# Reading a nanobody interface with a Dictyostelium GSKIP domain

The target, a GSKIP domain-containing protein from Dictyostelium: MNNFKEEIDDAINDIEYGVEKVELVLDHPISEINHVAVIKTNTKDNLELLIKMSLVDGYSIIEYINKTKDTQLEEGLDFQKSFDSLPNLLMYYSPEFQKQFGLKLFERLSNIKS

The starting binder, a 124-residue nanobody (VHH): QVQLVESGGGLVQAGGSLRLSCAASERTSSRFIMGWFRQAPGKEREFVAAIIWYEDSTDYADSVKGRFTISRDNNKNTISLQMNSLKPEDTAVYYCAAIRVRNGSLRGISYGHWGQGTQVTVSS

Backbone model:
């Protein structure tokens, strides 16, 4: 029985289509806290985010690496901001995730049957 | 439950413009996405445009990009579709839909009610 494990898996599955890579970070010191996990996400914007997932506090960025020298992306990062879901965090910070969300949404909407 | 009423359809010459409106019976939350679909005679219903939550993020079918603009009226529970440079192939019944995406997750998409539709006819 691991409801928290299932929530981690669901969060990863919710964004996998719109990023280069997403994975659970094992053995991070912060994950020693009960019901806290750390998720690493490489966005299609060449931004690597280390994201804290907490059942109590939601999702927030704890570290980043900007591989492109495009400082506009990192200037928008707010380490004090928390989100109620991983997709909402990425929608806020990752223009390429927003694009992929729209494309996937369009794909789903195009298959609606009357 | 959400009820949707489309308006603004009509007959227009090719190259002309029309503006469609869709009124929702209750205020949408930040989780709702509203969109336009259309169905031409003998074809399946197809996606036209959506406005993704209240931040005014939008997406369009390729066939209408650059010609159609979806927008939301902040003072009313309505969305609009401005259709410019209309072509005969845009002739269809246009439907409004309310789409809920729970927590930004595509696994949580639920489609609300469809309106009754409004006819747009573009003559050449």
């Amino acid at each position: 029985m691991n409801n928290f494990k299932e929530e981690i898996d669901d969060a990863i599955n919710d964004i996998e289509y719109g990023v280069e890579k997403v994975e659970l970070v094992l053995d991070h010191p912060i994950s020693e806290i009960n019901h806290v996990a750390v998720i690493k996400t490489n966005t299609k914007d060449n931004l690597e985010l280390l994201i804290k997932m907490s059942l109590v506090d939601g999702y927030s960025i704890i570290e980043y690496i900007n591989k492109t020298k495009d400082t506009q992306l990192e200037e928008g990062l707010d380490f004090q901001k928390s989100f109620d879901s991983l997709p909402n965090l990425l929608m806020y910070y990752s223009p390429e995730f927003q694009k992929q969300f729209g494309l996937k949404l369009f794909e789903r909407l195009s298959n609606i049957k009357s | 439950q959400v009820q949707l009423v489309e308006s603004g359809g009509g007959l227009v010459q090719a190259g002309g413009s029309l503006r469609l409106s869709c009124a929702a019976s209750e205020r949408t939350s930040s989780r709702f996405i509203m969109g336009w679909f259309r169905q031409a005679p003998g074809k399946e219903r197809e996606f036209v445009a959506a406005i993704i939550w209240y931040e005014d993020s939008t997406d369009y079918a390729d066939s209408v990009k650059g010609r159609f603009t979806i927008s939301r009226d902040n003072n009313k529970n309505t969305i609009s579709l401005q259709m410019n440079s209309l072509k005969p192939e845009d002739t269809a019944v246009y439907y409004c839909a309310a789409i809920r995406v729970r927590n930004g997750s595509l696994r949580g998409i639920s489609y609300g009610h469809w309106g009754q539709g409004t006819q747009v006819t573009v003559s050449s």

The site centres on a helical stretch of the target bearing F101, L105, F106 and L109, followed by I112. Nearby lie the target's acidic D10 and D14 and a patch around P87 and N88. The nanobody approaches with its CDR loops and part of its framework.

Numbering runs sequentially along each chain, not by an antibody scheme. All complexes here are modelled, and every binding outcome is a prediction from them, not a measurement. Each mutant is compared with the reference, the best design up to that point.

## 1. S105→L + R107→V + I109→S

This CDR3 mutant ranks far worse. It removes the binder's S105 hydrogen bond and R107 salt bridge to target D14, along with I109's packing against target L105 and R108. No reliable pose emerges, and no single edit can be blamed.

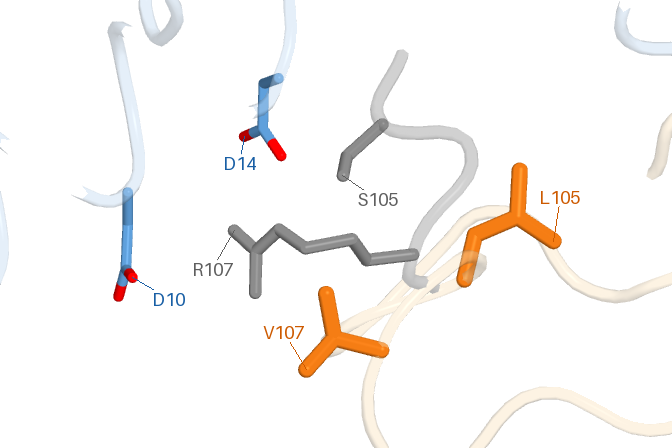
S105→L and R107→V, overlaid on the earlier pose near target D10 and D14, with old side chains gray, new ones orange and target residues blue. Each close-up shows one of several predicted models, with close polar atoms joined by dashes; a bond that most other predictions lack is treated as absent in the text.

## 2. G104→N

The modelled interface improves. Glycine at this CDR3 position only grazes the target, whereas asparagine packs against target P87, M91 and F101 and hydrogen-bonds to N88. It probably fills a gap while supplying a polar partner. Elsewhere, binder Y54 gains a hydrogen bond to the target's G102 backbone and R107 a salt bridge to target D10, though binder I52 and Y111 lose some packing. This mutant becomes the reference.

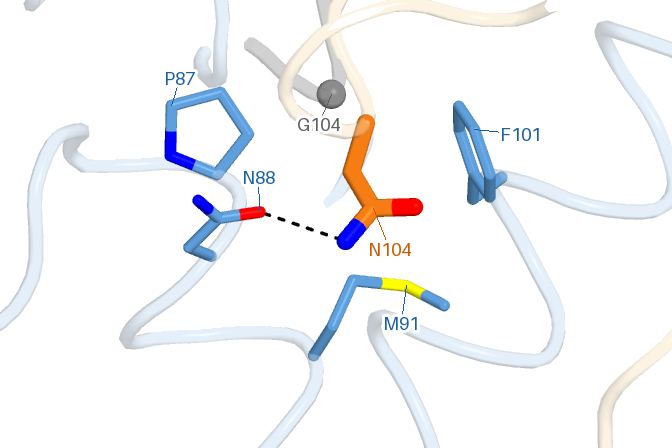
G104→N beside target P87, N88, M91 and F101.

## 3. I52→Y

Tyrosine here is predicted to impair binding severely. In CDR2, I52 rests against target F106; with the larger ring, the complex has no dependable pose. Crowding against the helix is a plausible cause.

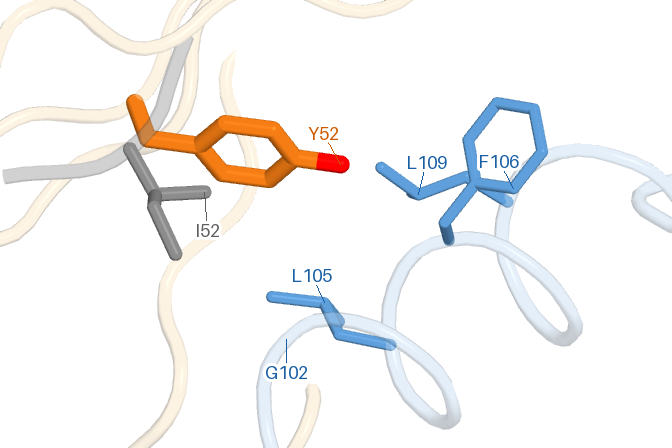
I52→Y with target G102, L105, F106 and L109.

## 4. I99→V

The mutant ranks far worse. CDR3's I99 spans target L109 and I112, but valine, one carbon shorter, reaches only L109. Binder Y54 also loses its hold on target Q98, F101 and G102, suggesting that a small packing defect can unsettle another loop.

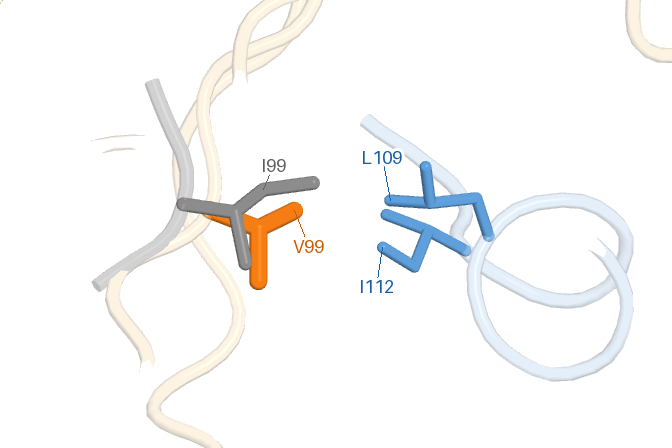
I99→V next to target L109 and I112.

## 5. N104→V

The modelled interface deteriorates sharply, and the binder's placement becomes uncertain. Valine cannot reproduce asparagine's hydrogen bond to target N88. Since glycine also lacks that bond yet supports a pose, valine's branched shape may be an additional problem for CDR3.

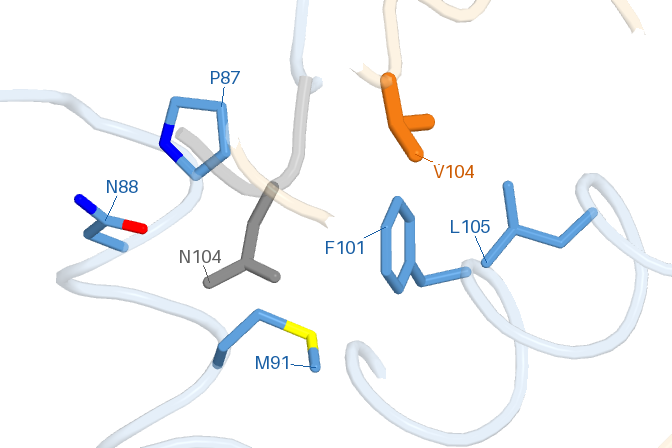
N104→V, overlaid on the earlier pose, with target P87, N88, M91, F101 and L105.

## 6. Y54→L + T58→V + S105→N

This combination ranks worse. CDR2's Y54 packs against target M91, Q98 and F101 and hydrogen-bonds to the Q98 and G102 backbone; leucine makes no lasting contact. Position 58 still only brushes target F106. Binder N105 keeps the hydrogen bond to target D14 and adds packing there and at P87, while binder R107 loses its bridge to D10. The missing tyrosine is the likeliest cost, though it is not isolated here.

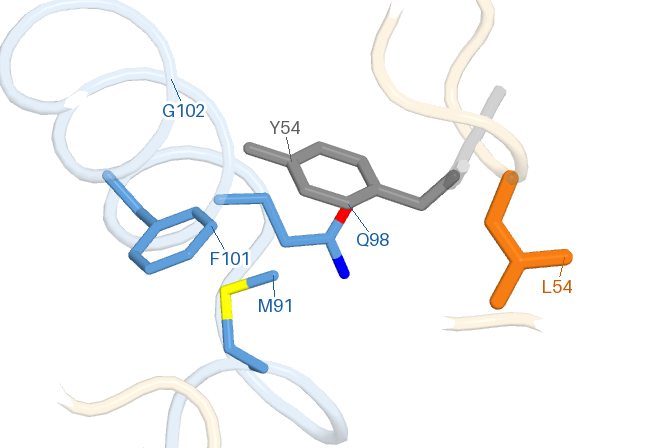
Y54→L with target M91, Q98, F101 and G102.

## 7. V101→A

A large loss of binding is predicted. CDR3's V101 touches both F101 and L105 on the target, while alanine keeps only F101. Binder Y54 also slips off that phenylalanine. Binder I52 picks up target G102, but this apparently cannot repay the lost hydrophobic packing.

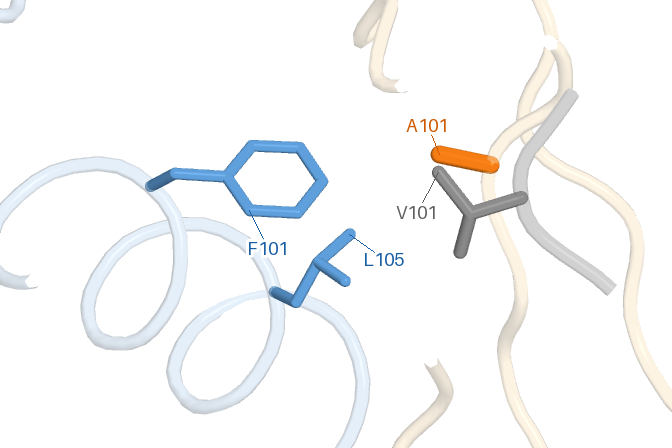
V101→A beside target F101 and L105.

## 8. Y54→L + D59→E + S105→R

These edits are predicted to impair binding. Leucine again gives up Y54's contacts, while CDR2's E59 meets target F106 just as aspartate does. Binder R105 forms a salt bridge with target D14 and packs against P87, but binder R107 loses target D10 and binder I33 loses target L105. A new charge pair does not guarantee a net gain.

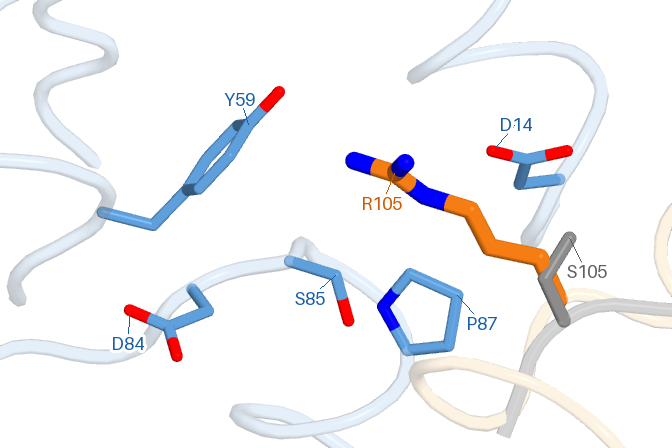
S105→R with target D14, Y59, D84, S85 and P87.

## 9. L106→S

The mutant ranks far worse and yields no trustworthy pose. CDR3's L106 nestles among target Y17, F101 and K104. Small, polar serine offers little to those rings or to the lysine's hydrocarbon stem, so the loop probably loses an anchor.

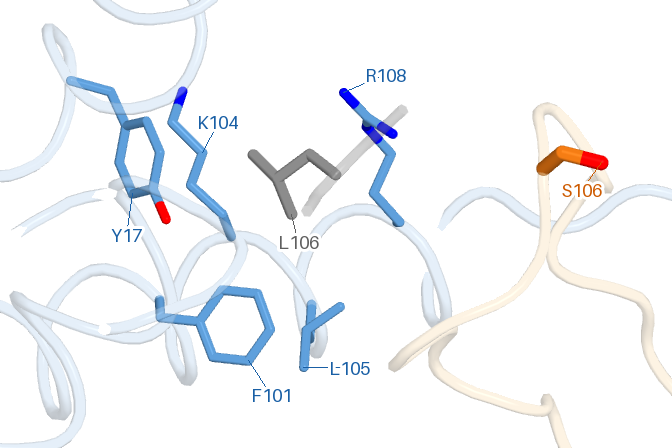
L106→S, overlaid on the earlier pose, with target Y17, F101, K104, L105 and R108.

## 10. W53→L + Y54→S + N104→G

The modelled interface deteriorates. In CDR2, W53's packing against target F101 and L105 disappears, as do Y54's contacts. Restoring glycine in CDR3 surrenders the hydrogen bond to target N88 and most of the surrounding packing. All three edits shrink side chains near target F101, and their costs cannot be separated.

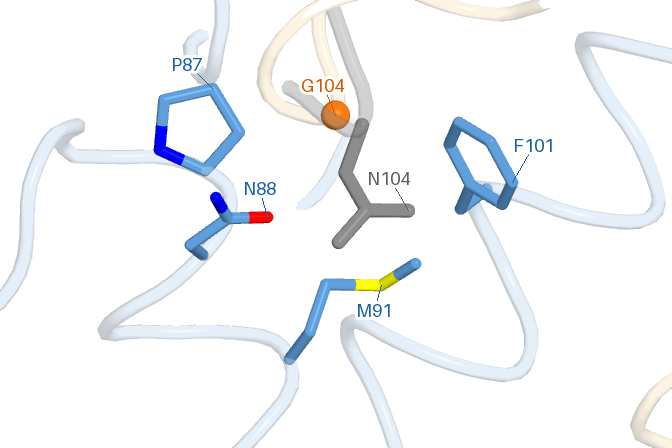
N104→G near target P87, N88, M91 and F101.

## 11. I33→Y

This CDR1 edit ranks far worse. Tyrosine keeps isoleucine's contact with target L105 and adds F101, but the binder shifts. Its F47 leaves target S110, its I52 leaves F106, and its Y54 loses the bond to Q98. The ring seems to fit only at its neighbours' expense.

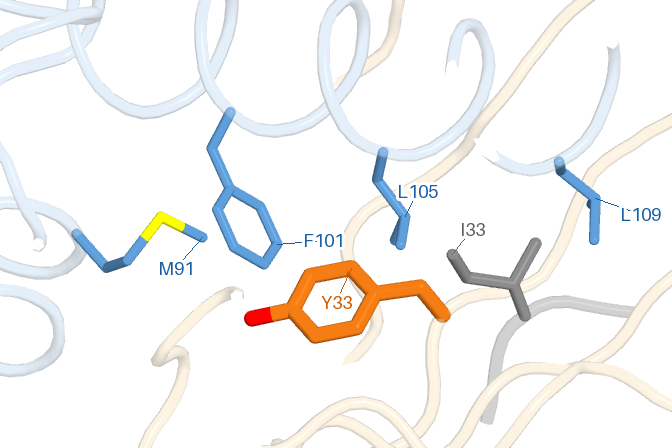
I33→Y with target M91, F101, L105 and L109.

## 12. L106→F

Phenylalanine is predicted to impair binding substantially. It retains leucine's target partners, adds packing against L105 and R108, and makes a backbone hydrogen bond to D14. However, binder F47 loses target S110, and binder Y54 loses its Q98 packing and G102 bond. Taken with the serine mutant, this suggests a pocket suited to leucine's size.

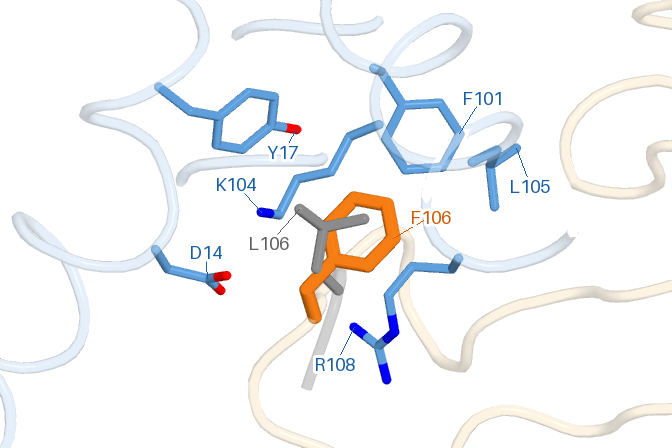
L106→F among target D14, Y17, F101, K104, L105 and R108.

## 13. A50→L

The modelled interface deteriorates markedly. CDR2's small A50 sits against target F106, yet the longer leucine only skims G102 and L109. Binder Y54 also loses contact with target Q98 and F101. The added bulk may prevent the surfaces from settling together.

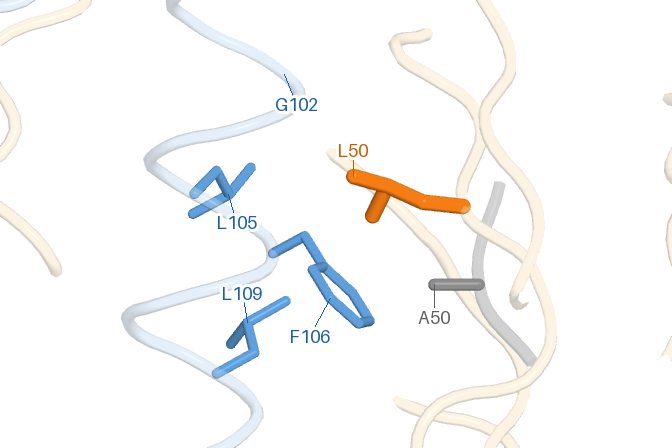
A50→L facing target G102, L105, F106 and L109.

## 14. I33→V + S105→P + Y111→F

The mutant ranks far worse. Binder V33 and F111 retain their respective contacts with target L105 and I112, but the pose moves. Binder P105 abandons serine's bond to target D14 and lands among Y17, F101, K104 and L105, where the binder's L106 sits in the reference. Proline may reshape CDR3, although the accompanying edits leave that uncertain.

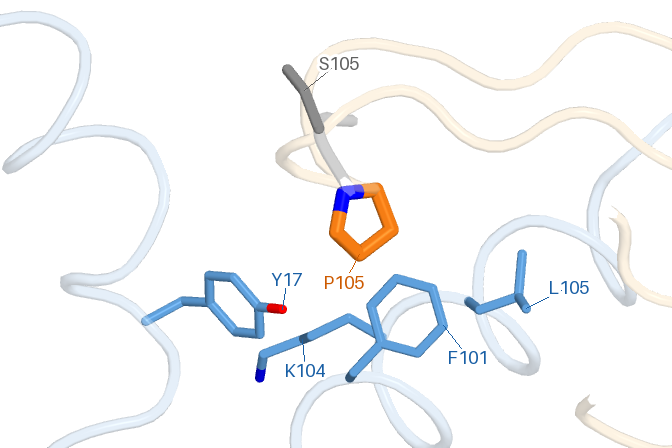
S105→P, with the old binder overlaid on the new pose, near target Y17, F101, K104 and L105.

## 15. Y54→L

Alone, this edit ranks far worse. Tyrosine's packing and its hydrogen bonds to the target backbone vanish, and binder F47 loses target S110. This isolates Y54's importance in the current pose. The milder losses in mutants 6 and 8 suggest that their other edits partly compensate.

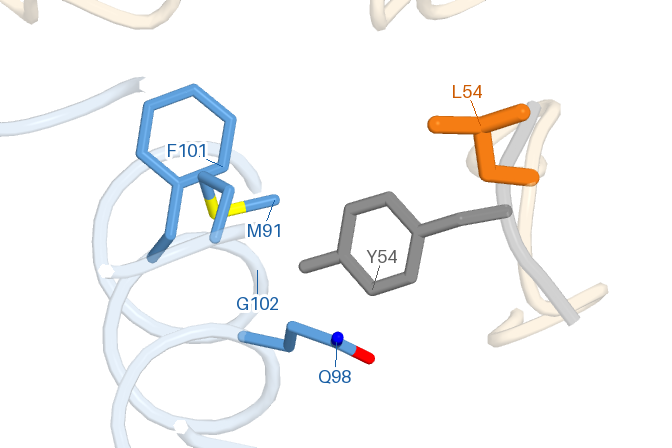
Y54→L beside target M91, Q98, F101 and G102.

## 16. R107→M

Methionine is predicted to improve binding. CDR3 gives up its salt bridges to target D10 and D14, but M107 packs against both residues. Binder L106 gains a backbone hydrogen bond to D14 and binder I52 regains target L105, while Y54 loses its packing on target Q98. Exposed salt bridges often contribute little because water competes for the charges, and a flexible, neutral chain may let the loop sit better. This mutant is the new reference.

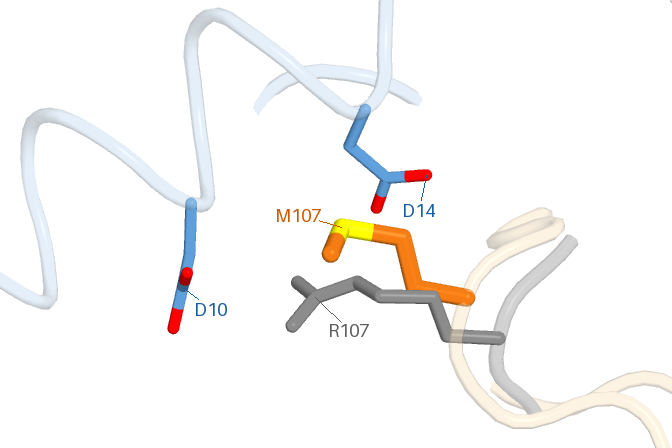
R107→M next to target D10 and D14.

## 17. D59→Y

The modelled interface deteriorates greatly. Tyrosine keeps this CDR2 position's contact with target F106 and adds G102, and binder F47 also reaches F106. Meanwhile, binder A50 loses F106, and binder I33 loses both F106 and L109. The ring may be displacing existing packing more than adding to it.

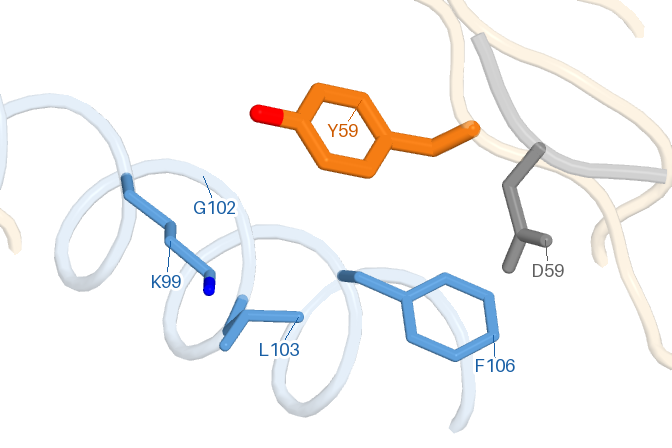
D59→Y with target K99, G102, L103 and F106.

## 18. I52→E + D59→Y + Y111→V

This mutant ranks better. The pose shifts, and binder Y59 now lies across target G102, L105, F106 and L109. Binder E52 keeps L105 but releases F106, and CDR3's V111 meets target I112, where tyrosine has no stable contact in the reference. Binder R31 gains target F101 and framework E44 forms a salt bridge with target K113, although binder I33 and F37 lose some packing.

Because D59→Y alone ranks far worse, its value evidently depends on one or both companion edits. Replacing I52 may make room for the ring, but no mutant isolates that effect. All three edits are carried forward.

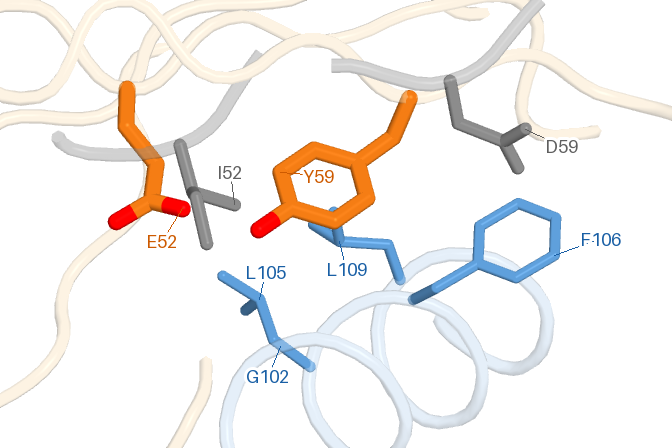
D59→Y and I52→E with target G102, L105, F106 and L109.

## The resulting design

The best design overall is mutant 18: QVQLVESGGGLVQAGGSLRLSCAASERTSSRFIMGWFRQAPGKEREFVAAIEWYEDSTYYADSVKGRFTISRDNNKNTISLQMNSLKPEDTAVYYCAAIRVRNNSLMGISVGHWGQGTQVTVSS

It carries I52→E + D59→Y + G104→N + R107→M + Y111→V and ranks far better than the start, with a confidently modelled interface.

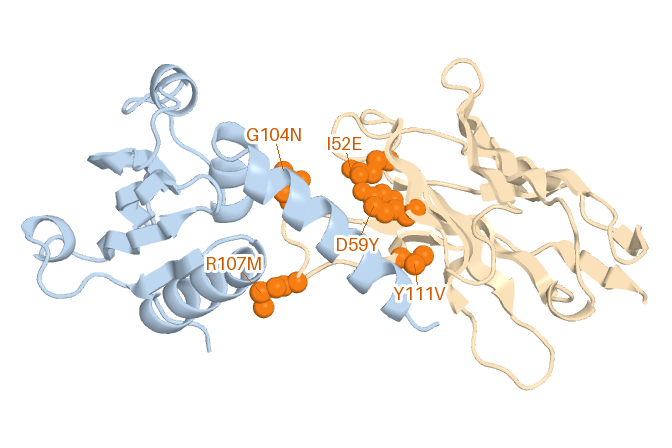
The final complex, with the target pale blue, the binder pale orange and side chains that differ from the start as orange spheres.

## What this target wants

The predictions favor closely fitted hydrophobic cover for target F101, L105, F106, L109 and I112. On the binder, that means isoleucine at 33 and 99, valine at 101, leucine at 106 and a small residue at 50, supported by framework F37 and F47. Tyrosine at 59 is favored only in the company of E52 and V111. Y54 matters greatly in the earlier pose, but neither it nor V101 is among the final pose's main contacts.

At the polar edge, the predictions favor asparagine at binder position 104, facing target N88, and methionine over arginine at 107, beside target D14. Binder S105 keeps its hydrogen bond to D14 in the final design.

They disfavor trimming binder I99, V101 or L106, placing valine at 104, and adding bulk through single edits at 33, 50, 52, 59 or 106. Extra contacts at one position are a poor guide when the neighbouring residues lose theirs.